An aspartate close to the end of the target chain is the site's most distinctive feature: an acidic residue beside a largely greasy groove. The target is a LuxR C-terminal-related transcriptional regulator from Bacteroides, and the stretch shown may be only one domain of it. Proteins of this family typically bind DNA to control genes.

Target sequence: MEIAVITPDTLSAIGLKKLLSEISPNFVIRTFADYGSLVDDTPDMYTWYFISSQTYVLYNSFFLPRKEKTVILMHGISFNTVSAGNHILNIFLPEKRMKAELTKFFSDSIPMSIPEEEQELSAREIEVLVLVTKGFINKEIADKLNISLTTVITHRKNITEKLGIKSVSGLTMYAVMNGYVEADRI

Starting binder, the first working design: NKLERVARKLERLKQKALNEGYDDASRFYIVFLADAIPEFRIQIAEDRRRRGRGRGGRRRRRR

Folding the sequences together gives this model.
Amino acid sequence: MEIAVITPDTLSAIGLKKLLSEISPNFVIRTFADYGSLVDDTPDMYTWYFISSQTYVLYNSFFLPRKEKTVILMHGISFNTVSAGNHILNIFLPEKRMKAELTKFFSDSIPMSIPEEEQELSAREIEVLVLVTKGFINKEIADKLNISLTTVITHRKNITEKLGIKSVSGLTMYAVMNGYVEADRI
Amino acid sequence: NKLERVARKLERLKQKALNEGYDDASRFYIVFLADAIPEFRIQIAEDRRRRGRGRGGRRRRRR
């Protein structure tokens, strides 16, 4: 099993490689300081990717199709990972807990794959979402998409109900993490 | 450059999120932003050291 670790944090990369090797001697773990180093090698060959949050923000076009086999390394506790739908590893856990969490990712039964249809936006809802994150008001959105104001309001209601996110900042981050808006364009 | 633009946008977005308050659904994104921003800052500082030799005239900036 080929595993890539992509992080500029040298100590985290060394520590993670050691922990993964202790879980299975059959794991082949390669570490990369950044995404460019991964691409210069064989970027598509890995069964699992363990990546920094910065790497995800910059290069989610590569990792979104690989979401079920990508783990984001984070320096804190996240209680709301279900709403994001991403695999998360908290690297501040004690070693015993961290090994237990790592072992779950390689379990054969229950990846985090929650029903996709319950959280999918329609193509029109995505268009509305993008314009909301750019700061347009409902009337402007209606004009830009050539739809009625009432239809825009209905789409925004549906977006809020599907995502459970009410704030524009939360919607903006959702759009960035799902590749609908580039991080340097928000 | 792109790294600096992204970092500034994420910092502004984090501050906006903190000012708005948050629900449970957006709490993950606030934590994610807090996690990612320091790596951007480190990388930007390192890039400046490699390109800038010594202390160019970037120490004092006017509004």

The aspartate is Asp184 of the target. In the starting model, Arg5 on the binder's first helix forms a salt bridge with it, while Val6 and Lys9 sit alongside. The binder's second helix lays Phe28, Tyr29 and Phe32 over a greasy patch that includes the target's Met74, Met173 and Met177. At that helix's far end, Asp35, Glu39 and Gln43 meet the polar residues Ser52, Ser53, Gln54 and His75.

Structures and outcomes alike come from computation, not measurement, and real binding may differ. Each candidate is compared with the working design of the moment, and its replacements are kept only if it takes over that role.

### L10V + S26Y

Leu10, on the binder's first helix, lightly touches the target's Val57, Met173 and Ile186. Ser26, on the second, brushes Ser167 and Gly170. What happens if the first side chain shrinks and the second becomes a large aromatic?

The candidate ranks far lower, and the working design stays as it is. The model finds no placement it trusts, so there are no new contacts to read. Tyrosine's bulk in place of a small serine may be part of the trouble, but the two replacements are not separated.

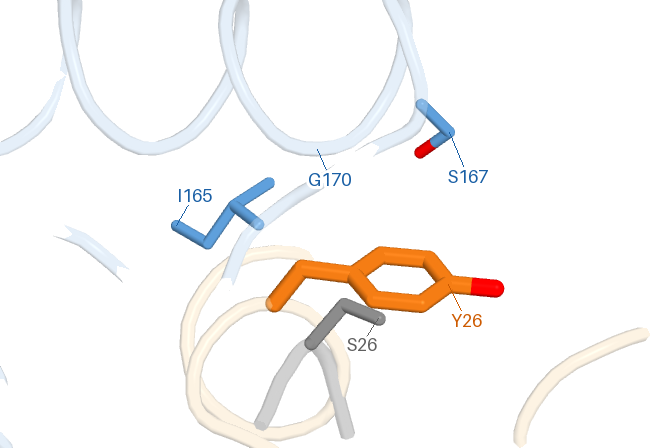
Close-up of S26Y near the target's Ile165, Ser167 and Gly170, with the old side chain gray, the new one orange and the target's residues blue. Only one of the repeated predictions is pictured each time, with dashes for its possible hydrogen bonds; the text counts only contacts that most of the models share.

### A25L + Q43N

Ala25, at the start of the binder's second helix, rests on the target's Gly164 and Ile165. Gln43, near its other end, hydrogen-bonds to Gln54. Does a larger greasy residue at 25, with a shorter amide at 43, help?

Predicted affinity is lower, and neither replacement is kept. Asn43 still bonds to Gln54, but Leu25 holds no lasting contact. Phe28 gains Val82 and Tyr29 gains Gly170, while Tyr29 loses Met177. Leucine may simply be too large where alanine fits.

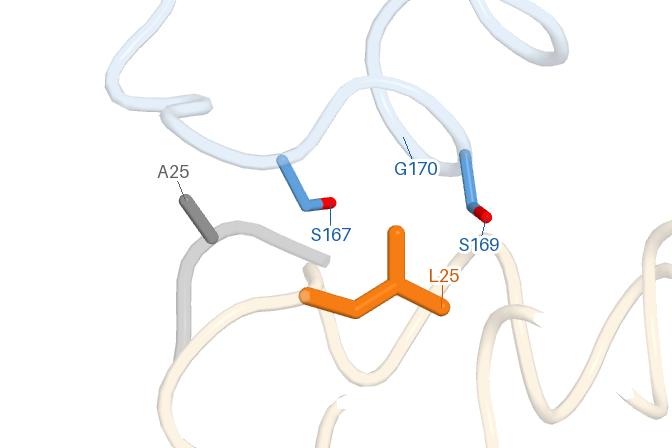
Close-up of A25L, with the old binder laid onto the new pose, near the target's Ser167, Ser169 and Gly170.

### V6L + R27S + F32Y

Val6, on the binder's first helix, lies against the target's Leu58, Ala183 and Asp184. On the second, Arg27 grazes Phe79, and Phe32 is buried among Ser53, Val57, Ile72, Met74, Met173 and Met177. Can this site take one extra carbon at 6, a small polar residue at 27 and a hydroxyl at 32?

The predicted effect is strongly negative, so the working design is unchanged. Tyr32 keeps all of Phe32's neighbors and adds a hydrogen bond to Ser53's backbone. Leu6 keeps only Ala183, and Ser27 touches nothing lasting. Arg5 loses its salt bridge to Asp184, though Lys2 forms one and Lys9 bonds to that residue's backbone. A polar hydroxyl in a greasy pocket may cost more than its new bond returns, but the contacts cannot assign the blame.

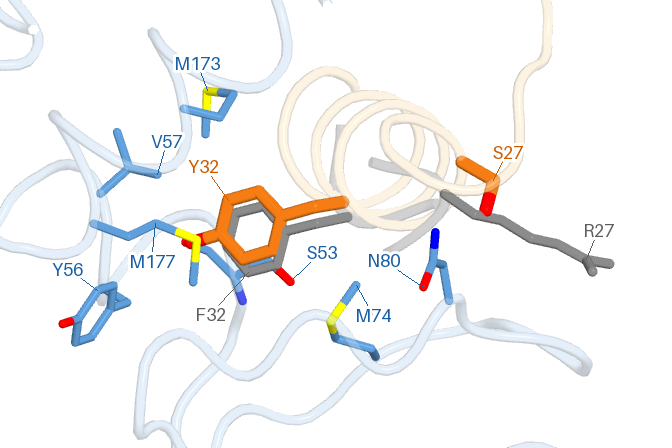
Close-up of F32Y and R27S near the target's Ser53, Tyr56, Val57, Met74, Asn80, Met173 and Met177.

### K2R + E39D

Lys2, at the start of the binder's first helix, only grazes the target's Asp184. Glu39, late in the second, hydrogen-bonds to Ser52 and lies against Gln54. Both replacements keep their charge: what do they change?

This candidate ranks higher and becomes the working design, carrying both replacements forward. Arg2 now forms a salt bridge with Asp184 and a hydrogen bond to Leu58's backbone. Asp39 gives up Ser52 but touches Pro8 as well as Gln54. The opposite charges of Arg2 and Asp184 offer a likely reason, though E39D is not tested apart.

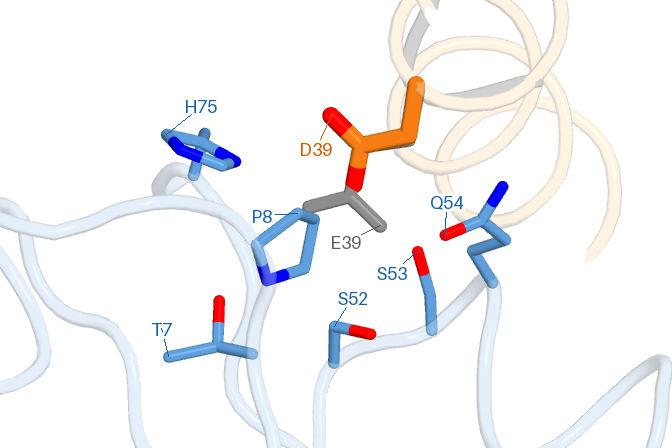
Close-up of E39D near the target's Thr7, Pro8, Ser52, Ser53, Gln54 and His75.

### L13I + A25Q

Leu13, midway along the binder's first helix, sits on the target's Ser169, Thr172 and Met173. Ala25 makes slight contact with Leu163, Gly164 and Ile165. Would a differently branched side chain at 13 and a longer, polar one at 25 matter?

Overall, the prediction is level with the working design, which stays in place. Ile13 keeps its three neighbors and adds Ile186, while Gln25 rests on Ile165. The added contacts bring no visible gain, and they do not say why.

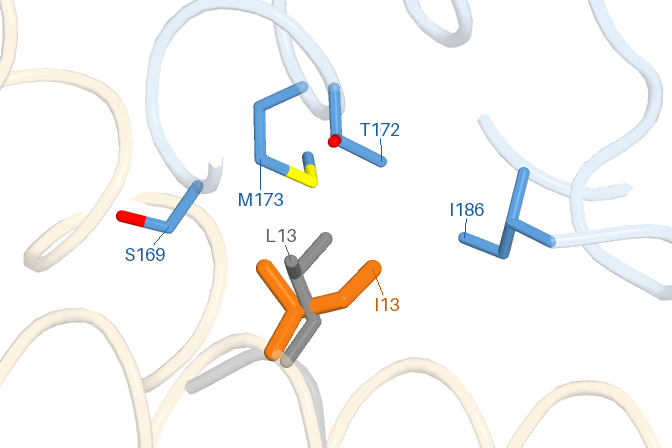
Close-up of L13I near the target's Ser169, Thr172, Met173 and Ile186.

### L13H + F40Q

Leu13 still covers the target's Ser169, Thr172 and Met173. Phe40, toward the end of the binder's second helix, covers Gln54 and Leu58. Can both greasy side chains give way to polar ones?

The modelled interface deteriorates badly, leaving no reliable placement and no contacts to compare. Neither replacement is kept. Losing two greasy side chains at once plausibly weakens the packing, but which loss matters more is unknown.

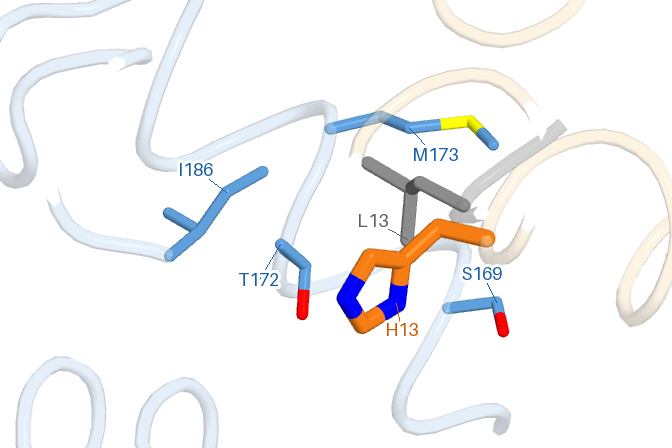
Close-up of L13H near the target's Ser169, Thr172, Met173 and Ile186.

### E20D + F32Q

Glu20, late in the binder's first helix, hydrogen-bonds to the target's Ser169. Phe32 fills the patch formed by Ser53, Tyr56, Val57, Ile72, Met74 and Met177. What follows from a shorter acid at 20 and a polar amide at 32?

The candidate scores below the working design and is set aside. Asp20 reaches nothing steadily, and Gln32 keeps only Tyr56, Met74 and Met177. Asp23 gains Gly164 and Ile165, and Tyr29 a hydrogen bond to Asn178, but Ala36 loses its backbone's bond to Ser53. Putting a polar amide in a greasy patch is a likely cost, with the shortened acid a possible second one.

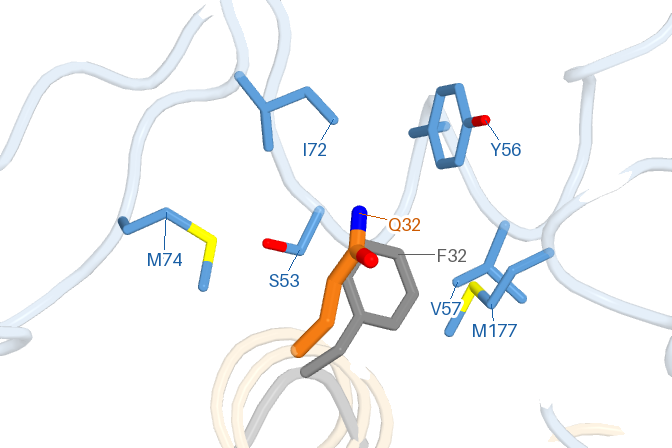
Close-up of F32Q near the target's Ser53, Tyr56, Val57, Ile72, Met74 and Met177.

### L13I + F40L

Leu13 touches the target's Ser169, Thr172 and Met173, and Phe40 touches Gln54 and Leu58. Here both positions stay greasy but change shape. Is that enough to shift the prediction?

Yes: predicted affinity is higher, and both replacements join the working design. Ile13 adds Ile186, and Leu40 keeps both of Phe40's partners. Leu10 gains Ala183 and Ala25 gains Ile165, while Asp39 loses Pro8. L13I made no visible difference alongside A25Q, so F40L may contribute here, but no candidate tests it alone.

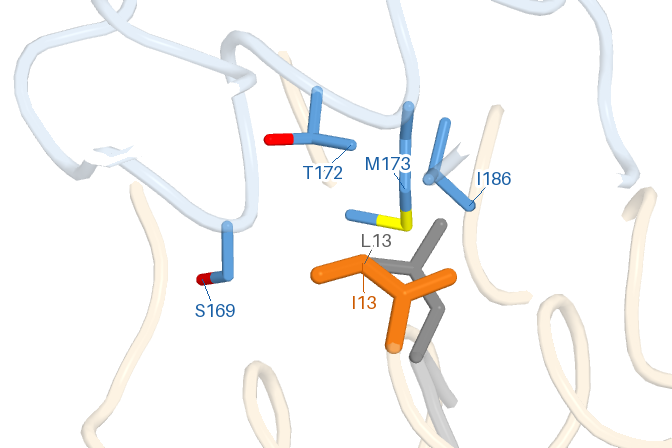
Close-up of L13I near the target's Ser169, Thr172, Met173 and Ile186.

### K9R + V31N

Lys9, on the binder's first helix, lies along the target's Asp184 and Ile186 and hydrogen-bonds to Ile186's backbone. Val31, on the second, skims Met74 and Ile77. Does arginine serve as well as lysine, and asparagine as well as valine?

The candidate ranks lower, and the working design holds. Arg9 actually gains contacts: it bonds to the backbones of Asp184 and Ile186 and also touches Arg185. Asn31 still only skims the surface, now reaching Gly76 too. Contacts from Leu10 to Ala183, Ile30 to Met173 and Phe32 to Tyr56 disappear. Arg9 beside the target's Arg185 places two positive charges together, a possible penalty.

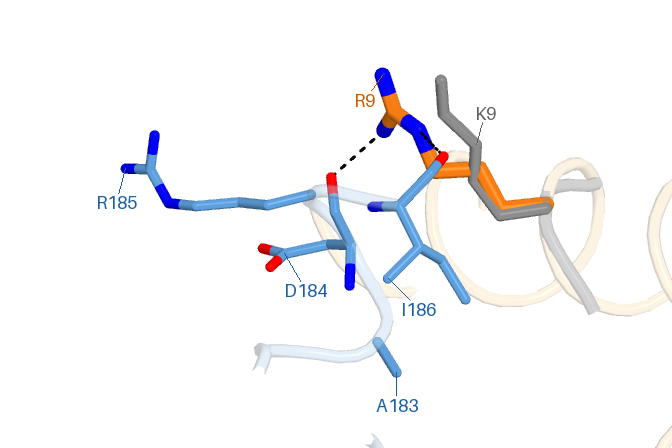
Close-up of K9R near the target's Ala183, Asp184, Arg185 and Ile186.

### V6Y + V31F

Val6 nestles against the target's Leu58, Ala183 and Asp184; Val31 has only light contact with Met74 and Ile77. Could aromatic rings fill these places better?

Predicted affinity is far lower, so neither is carried forward. Tyr6 does keep the old neighbors, adds Val57 and bonds to its backbone, while Phe31 only grazes Met74. Elsewhere, Arg2 loses its bond to Leu58's backbone, Lys9 loses Ile186 and Ile13 loses Ser169. Tyrosine's extra bulk at 6 may disturb its neighbors, despite its own fuller contacts.

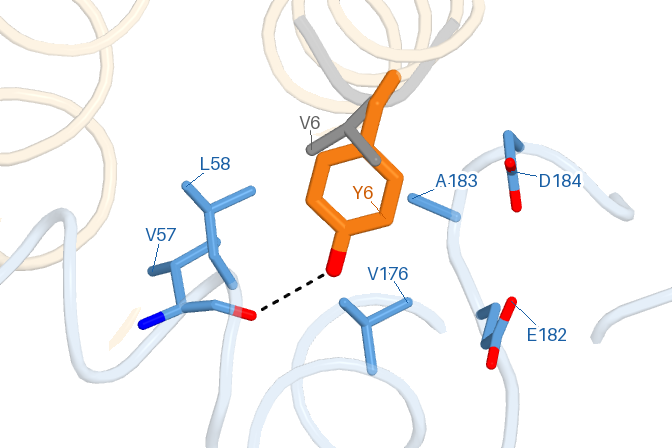
Close-up of V6Y near the target's Val57, Leu58, Val176, Glu182, Ala183 and Asp184.

### K9A + A25Q

Lys9 lies on the target's Asp184 and Ile186 and bonds to the latter's backbone. Ala25 touches Gly164 and Ile165. What does trimming Lys9 to a stub cost, with glutamine at 25?

The predicted effect is negative, and the working design remains. Ala9 barely reaches Ala183 and Ile186, and Gln25 keeps only Gly164. Arg5 gains packing on Asp184, yet Asp23 loses its bond to Lys166's backbone. Alanine cannot replace lysine's charge or its side-chain hydrogen bond. Since A25Q sat in an earlier candidate that came out level, K9A is the likelier culprit, though not a proven one.

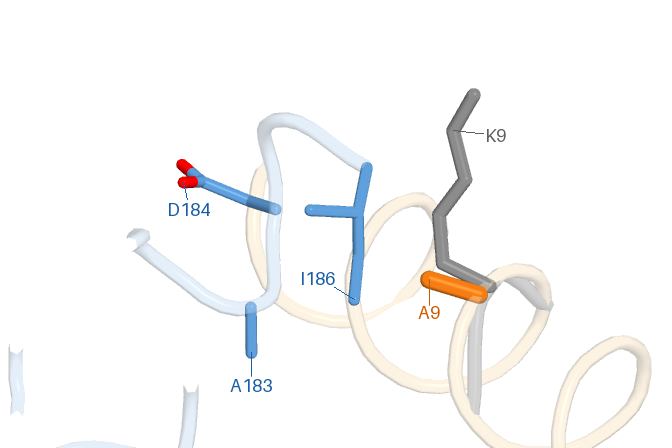
Close-up of K9A near the target's Ala183, Asp184 and Ile186.

### D23S + Y29F

Asp23, in the loop between the binder's helices, touches the target's Ile165 and hydrogen-bonds to Lys166's backbone. Tyr29, on the second helix, covers Ala84, Met173, Tyr174 and Met177. Are the acid and the hydroxyl needed?

The candidate ranks lower and is not adopted. Ser23 makes no steady contact. Phe29 shifts to Ile165, Gly170, Met173 and Tyr174, giving up Ala84 and Met177. Serine is smaller and uncharged, which may explain the lost loop contact, but the share owed to each replacement is unknown.

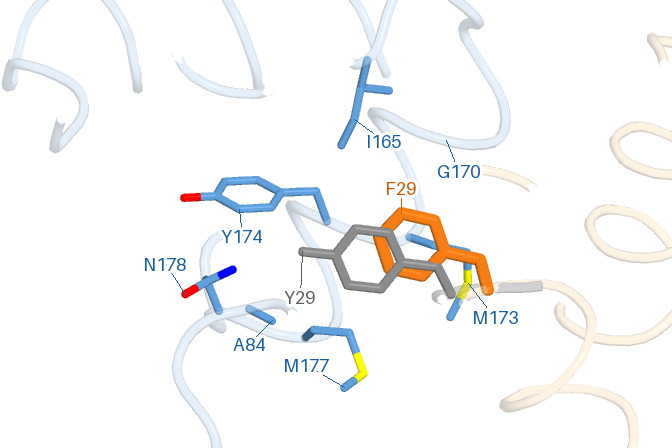
Close-up of Y29F near the target's Ala84, Ile165, Gly170, Met173, Tyr174, Met177 and Asn178.

### L3F + Y29H

Leu3, near the start of the binder's first helix, leans on the target's Leu58. Tyr29 spans Ala84, Met173, Tyr174 and Met177. How does the interface respond to a ring at 3 and a smaller, more polar ring at 29?

It deteriorates sharply in the model, and both replacements are dropped. Phe3 still leans on Leu58, but His29 keeps only Met173. Leu10 and Phe28 pick up Met173 and Met177, respectively. Histidine's smaller, more polar ring probably covers this greasy area less well, though L3F may also contribute.

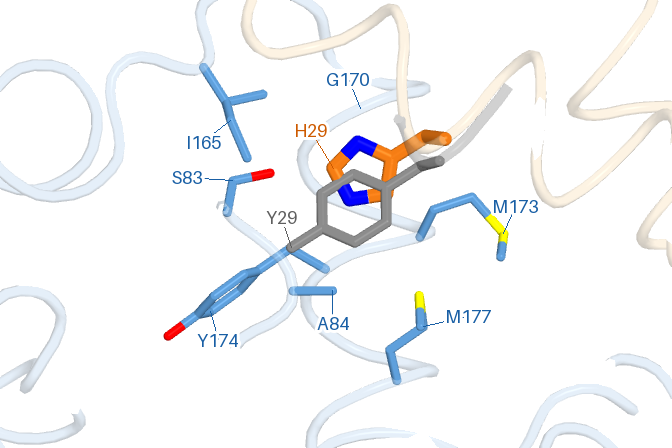
Close-up of Y29H near the target's Ser83, Ala84, Ile165, Gly170, Met173, Tyr174 and Met177.

### A25Q + Q43T + R63D

Ala25 touches the target's Gly164 and Ile165, Gln43 hydrogen-bonds to Gln54, and Arg63, the last residue of the binder's tail, touches nothing. Does this set of three improve matters?

No, it scores below the working design, which is retained. Gln25 turns to Val82, Thr43 keeps the bond to Gln54 and Asp63 remains free of contact. Leu10 loses Ala183, Ile30 loses Met173 and Phe32 loses Tyr56. These losses fit a weaker prediction, but do not reveal which replacement causes them.

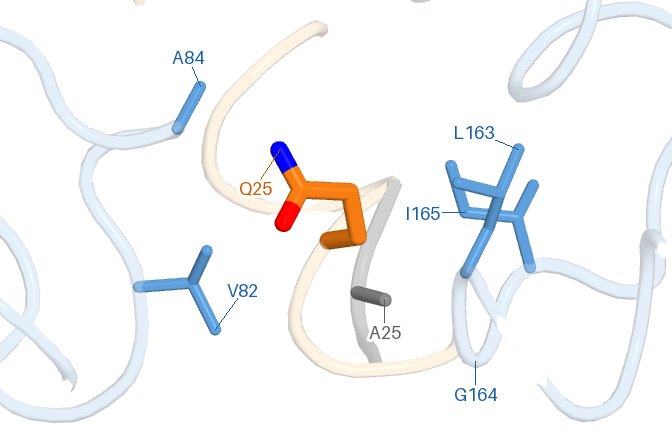
Close-up of A25Q near the target's Val82, Ala84, Leu163, Gly164 and Ile165.

### R2F + D23I

Arg2 forms a salt bridge with the target's Asp184 and hydrogen-bonds to Leu58's backbone. Asp23 touches Ile165 and bonds to Lys166's backbone. Can greasy side chains stand in for both charges?

The candidate ranks far lower, and the working design keeps Arg2 and Asp23. Phe2 merely rests against Asp184, and Ile23 holds nothing. Asp24 takes up a bond to Lys166's backbone, and Ala25's backbone pairs with Gly164's, without rescuing the prediction. An uncharged phenylalanine cannot form the salt bridge, a likely part of the loss.

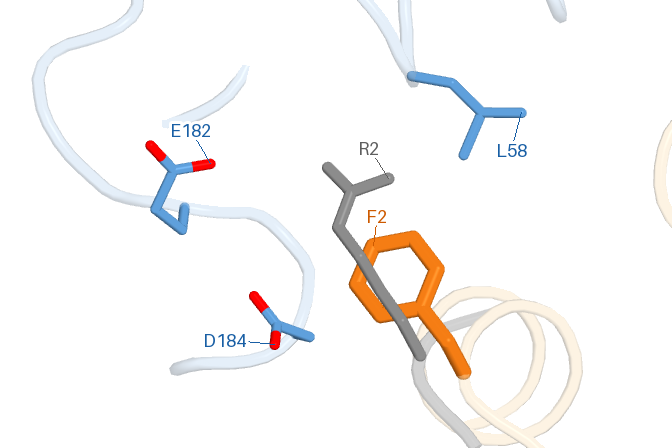
Close-up of R2F near the target's Leu58, Glu182 and Asp184.

### A17L + A25Q + R63D

Ala17, on the binder's first helix, touches the target's Met173. Ala25 touches Gly164 and Ile165, and Arg63 touches nothing. What if leucine at 17 joins the glutamine and the aspartate?

This time the candidate scores above the working design and replaces it, with all three replacements carried forward. Leu17 now lies on Ser169, Gln25 on Ile165, and Asp63 is still free. Glu20 gains packing on Ser167 and Ser169, while Leu10 loses Ala183, Ile30 loses Met173 and Asp23 loses its bond to Lys166's backbone. Leucine's greater size may help at 17. With Q43T in place of A17L, the set ranked lower, so that swap matters, but whether leucine helps or threonine hurts stays open.

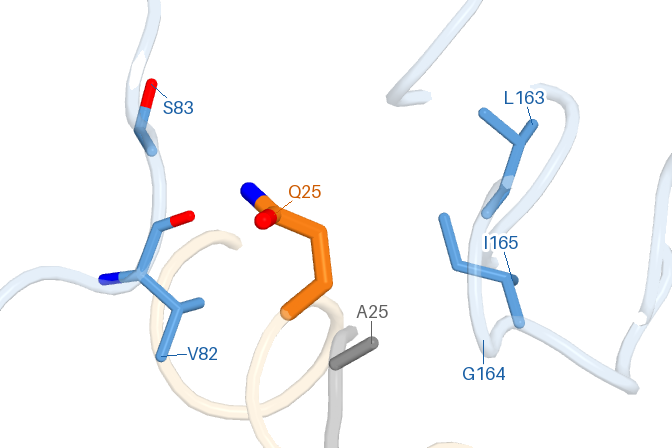
Close-up of A25Q near the target's Val82, Ser83, Leu163, Gly164 and Ile165.

### L10V + D35N

Leu10 touches the target's Val57. Asp35, on the binder's second helix, hydrogen-bonds to Ser53 and to His75's backbone, and packs on Met74 and His75. Are leucine's size and aspartate's charge essential here?

The prediction barely moves, and the working design stays. Val10 only skims Val57. Asn35 keeps Met74 and the bond to His75's backbone but loses the one to Ser53, as does Ala36's backbone. Asparagine is still polar, which may be why part of the bonding survives.

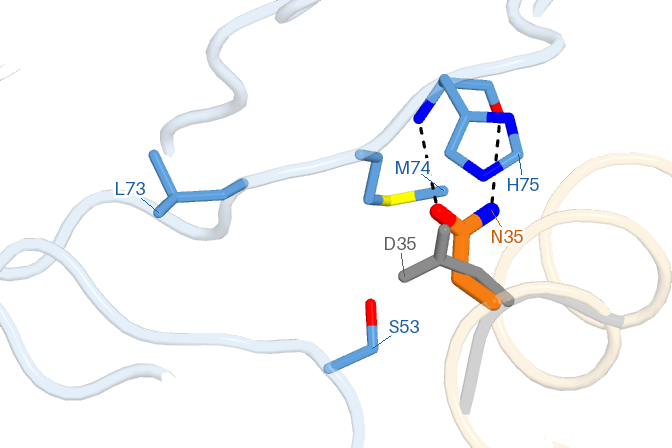
Close-up of D35N near the target's Ser53, Leu73, Met74 and His75.

### V6L + I13Y

Val6 touches the target's Leu58, Ala183 and Asp184, and Ile13 covers Ser169, Thr172, Met173 and Ile186. Do larger side chains tighten this side of the first helix?

The predicted effect is strongly negative, and neither is kept. Leu6 loses Leu58, and Tyr13 loses Met173. Arg5's salt bridge to Asp184 goes, as do Arg2's bond to Leu58's backbone and Leu3's contact there. Lys9 gains a bond to Asp184's backbone. The added bulk may push the helix's neighbors out of place, but the two positions are not separated.

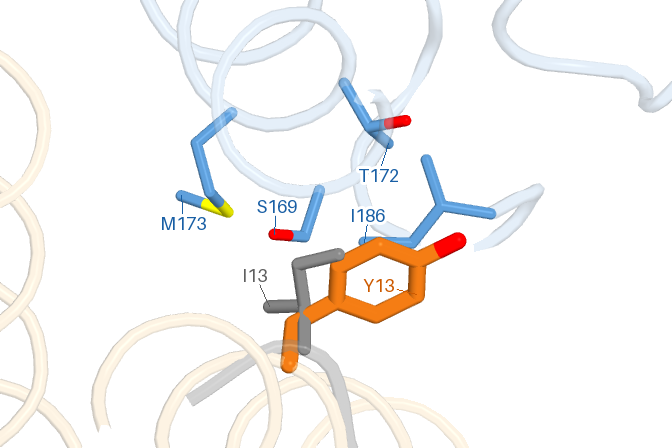
Close-up of I13Y near the target's Ser169, Thr172, Met173 and Ile186.

### What this target wants

The overall best is the working design formed by A17L + A25Q + R63D, which also carries K2R, E39D, L13I and F40L. It ranks far higher than the starting binder, and its predicted interface is confident.

Final binder: NRLERVARKLERIKQKLLNEGYDDQSRFYIVFLADAIPDLRIQIAEDRRRRGRGRGGRRRRRD

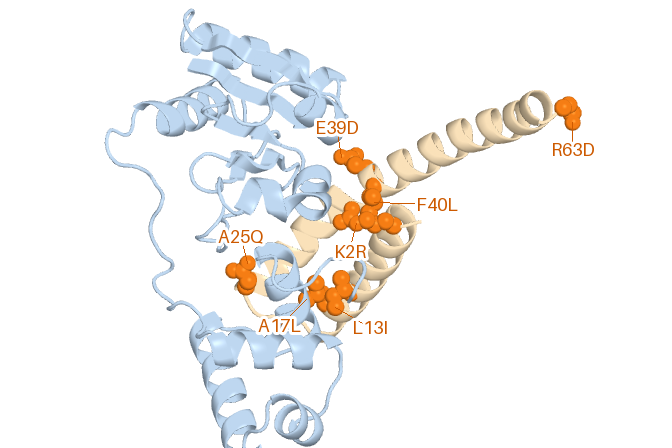
The whole final complex, with the target pale blue, the binder pale orange and the side chains that differ from the start shown as orange spheres.

The predictions favor positive charge facing Asp184. Arg2 and Arg5 both form salt bridges with it in the final model, and Lys9 adds a hydrogen bond to Ile186's backbone. Candidates that replace Arg2 with phenylalanine, or Lys9 with arginine or alanine, all rank lower, each with a second replacement sharing the blame.

Between these charges, the first helix appears to need compact, greasy side chains. Valine at 6 is the safest choice: every candidate with leucine or tyrosine there falls far behind, though never with that replacement alone. Isoleucine suits 13, where histidine and tyrosine appear in candidates that rank far lower. Leucine at 17 is promising but not proven alone.

On the second helix, Phe32 and Tyr29 cover the greasy patch around Met74, Met173 and Met177. Keeping both is favored, since no replacement tried at either position appears in a better candidate. Leucine works at 40, over Leu58, while glutamine there belongs to a failed pair.

The edges call for polar groups. Asp23 in the loop is worth keeping, as is Gln43 facing Gln54. Asp35 reaches Ser53 and His75, but asparagine looks tolerable there. Position 25 accepts glutamine in some company, whereas leucine finds no steady contact.

Above all, more contacts do not guarantee a better prediction: Tyr6 and Arg9 both gain them in candidates that rank lower. The predictions favor matching charge and size to each place, and avoiding bulk at 6 or polar groups in the greasy patch. Whether any of these designs binds in reality remains unknown.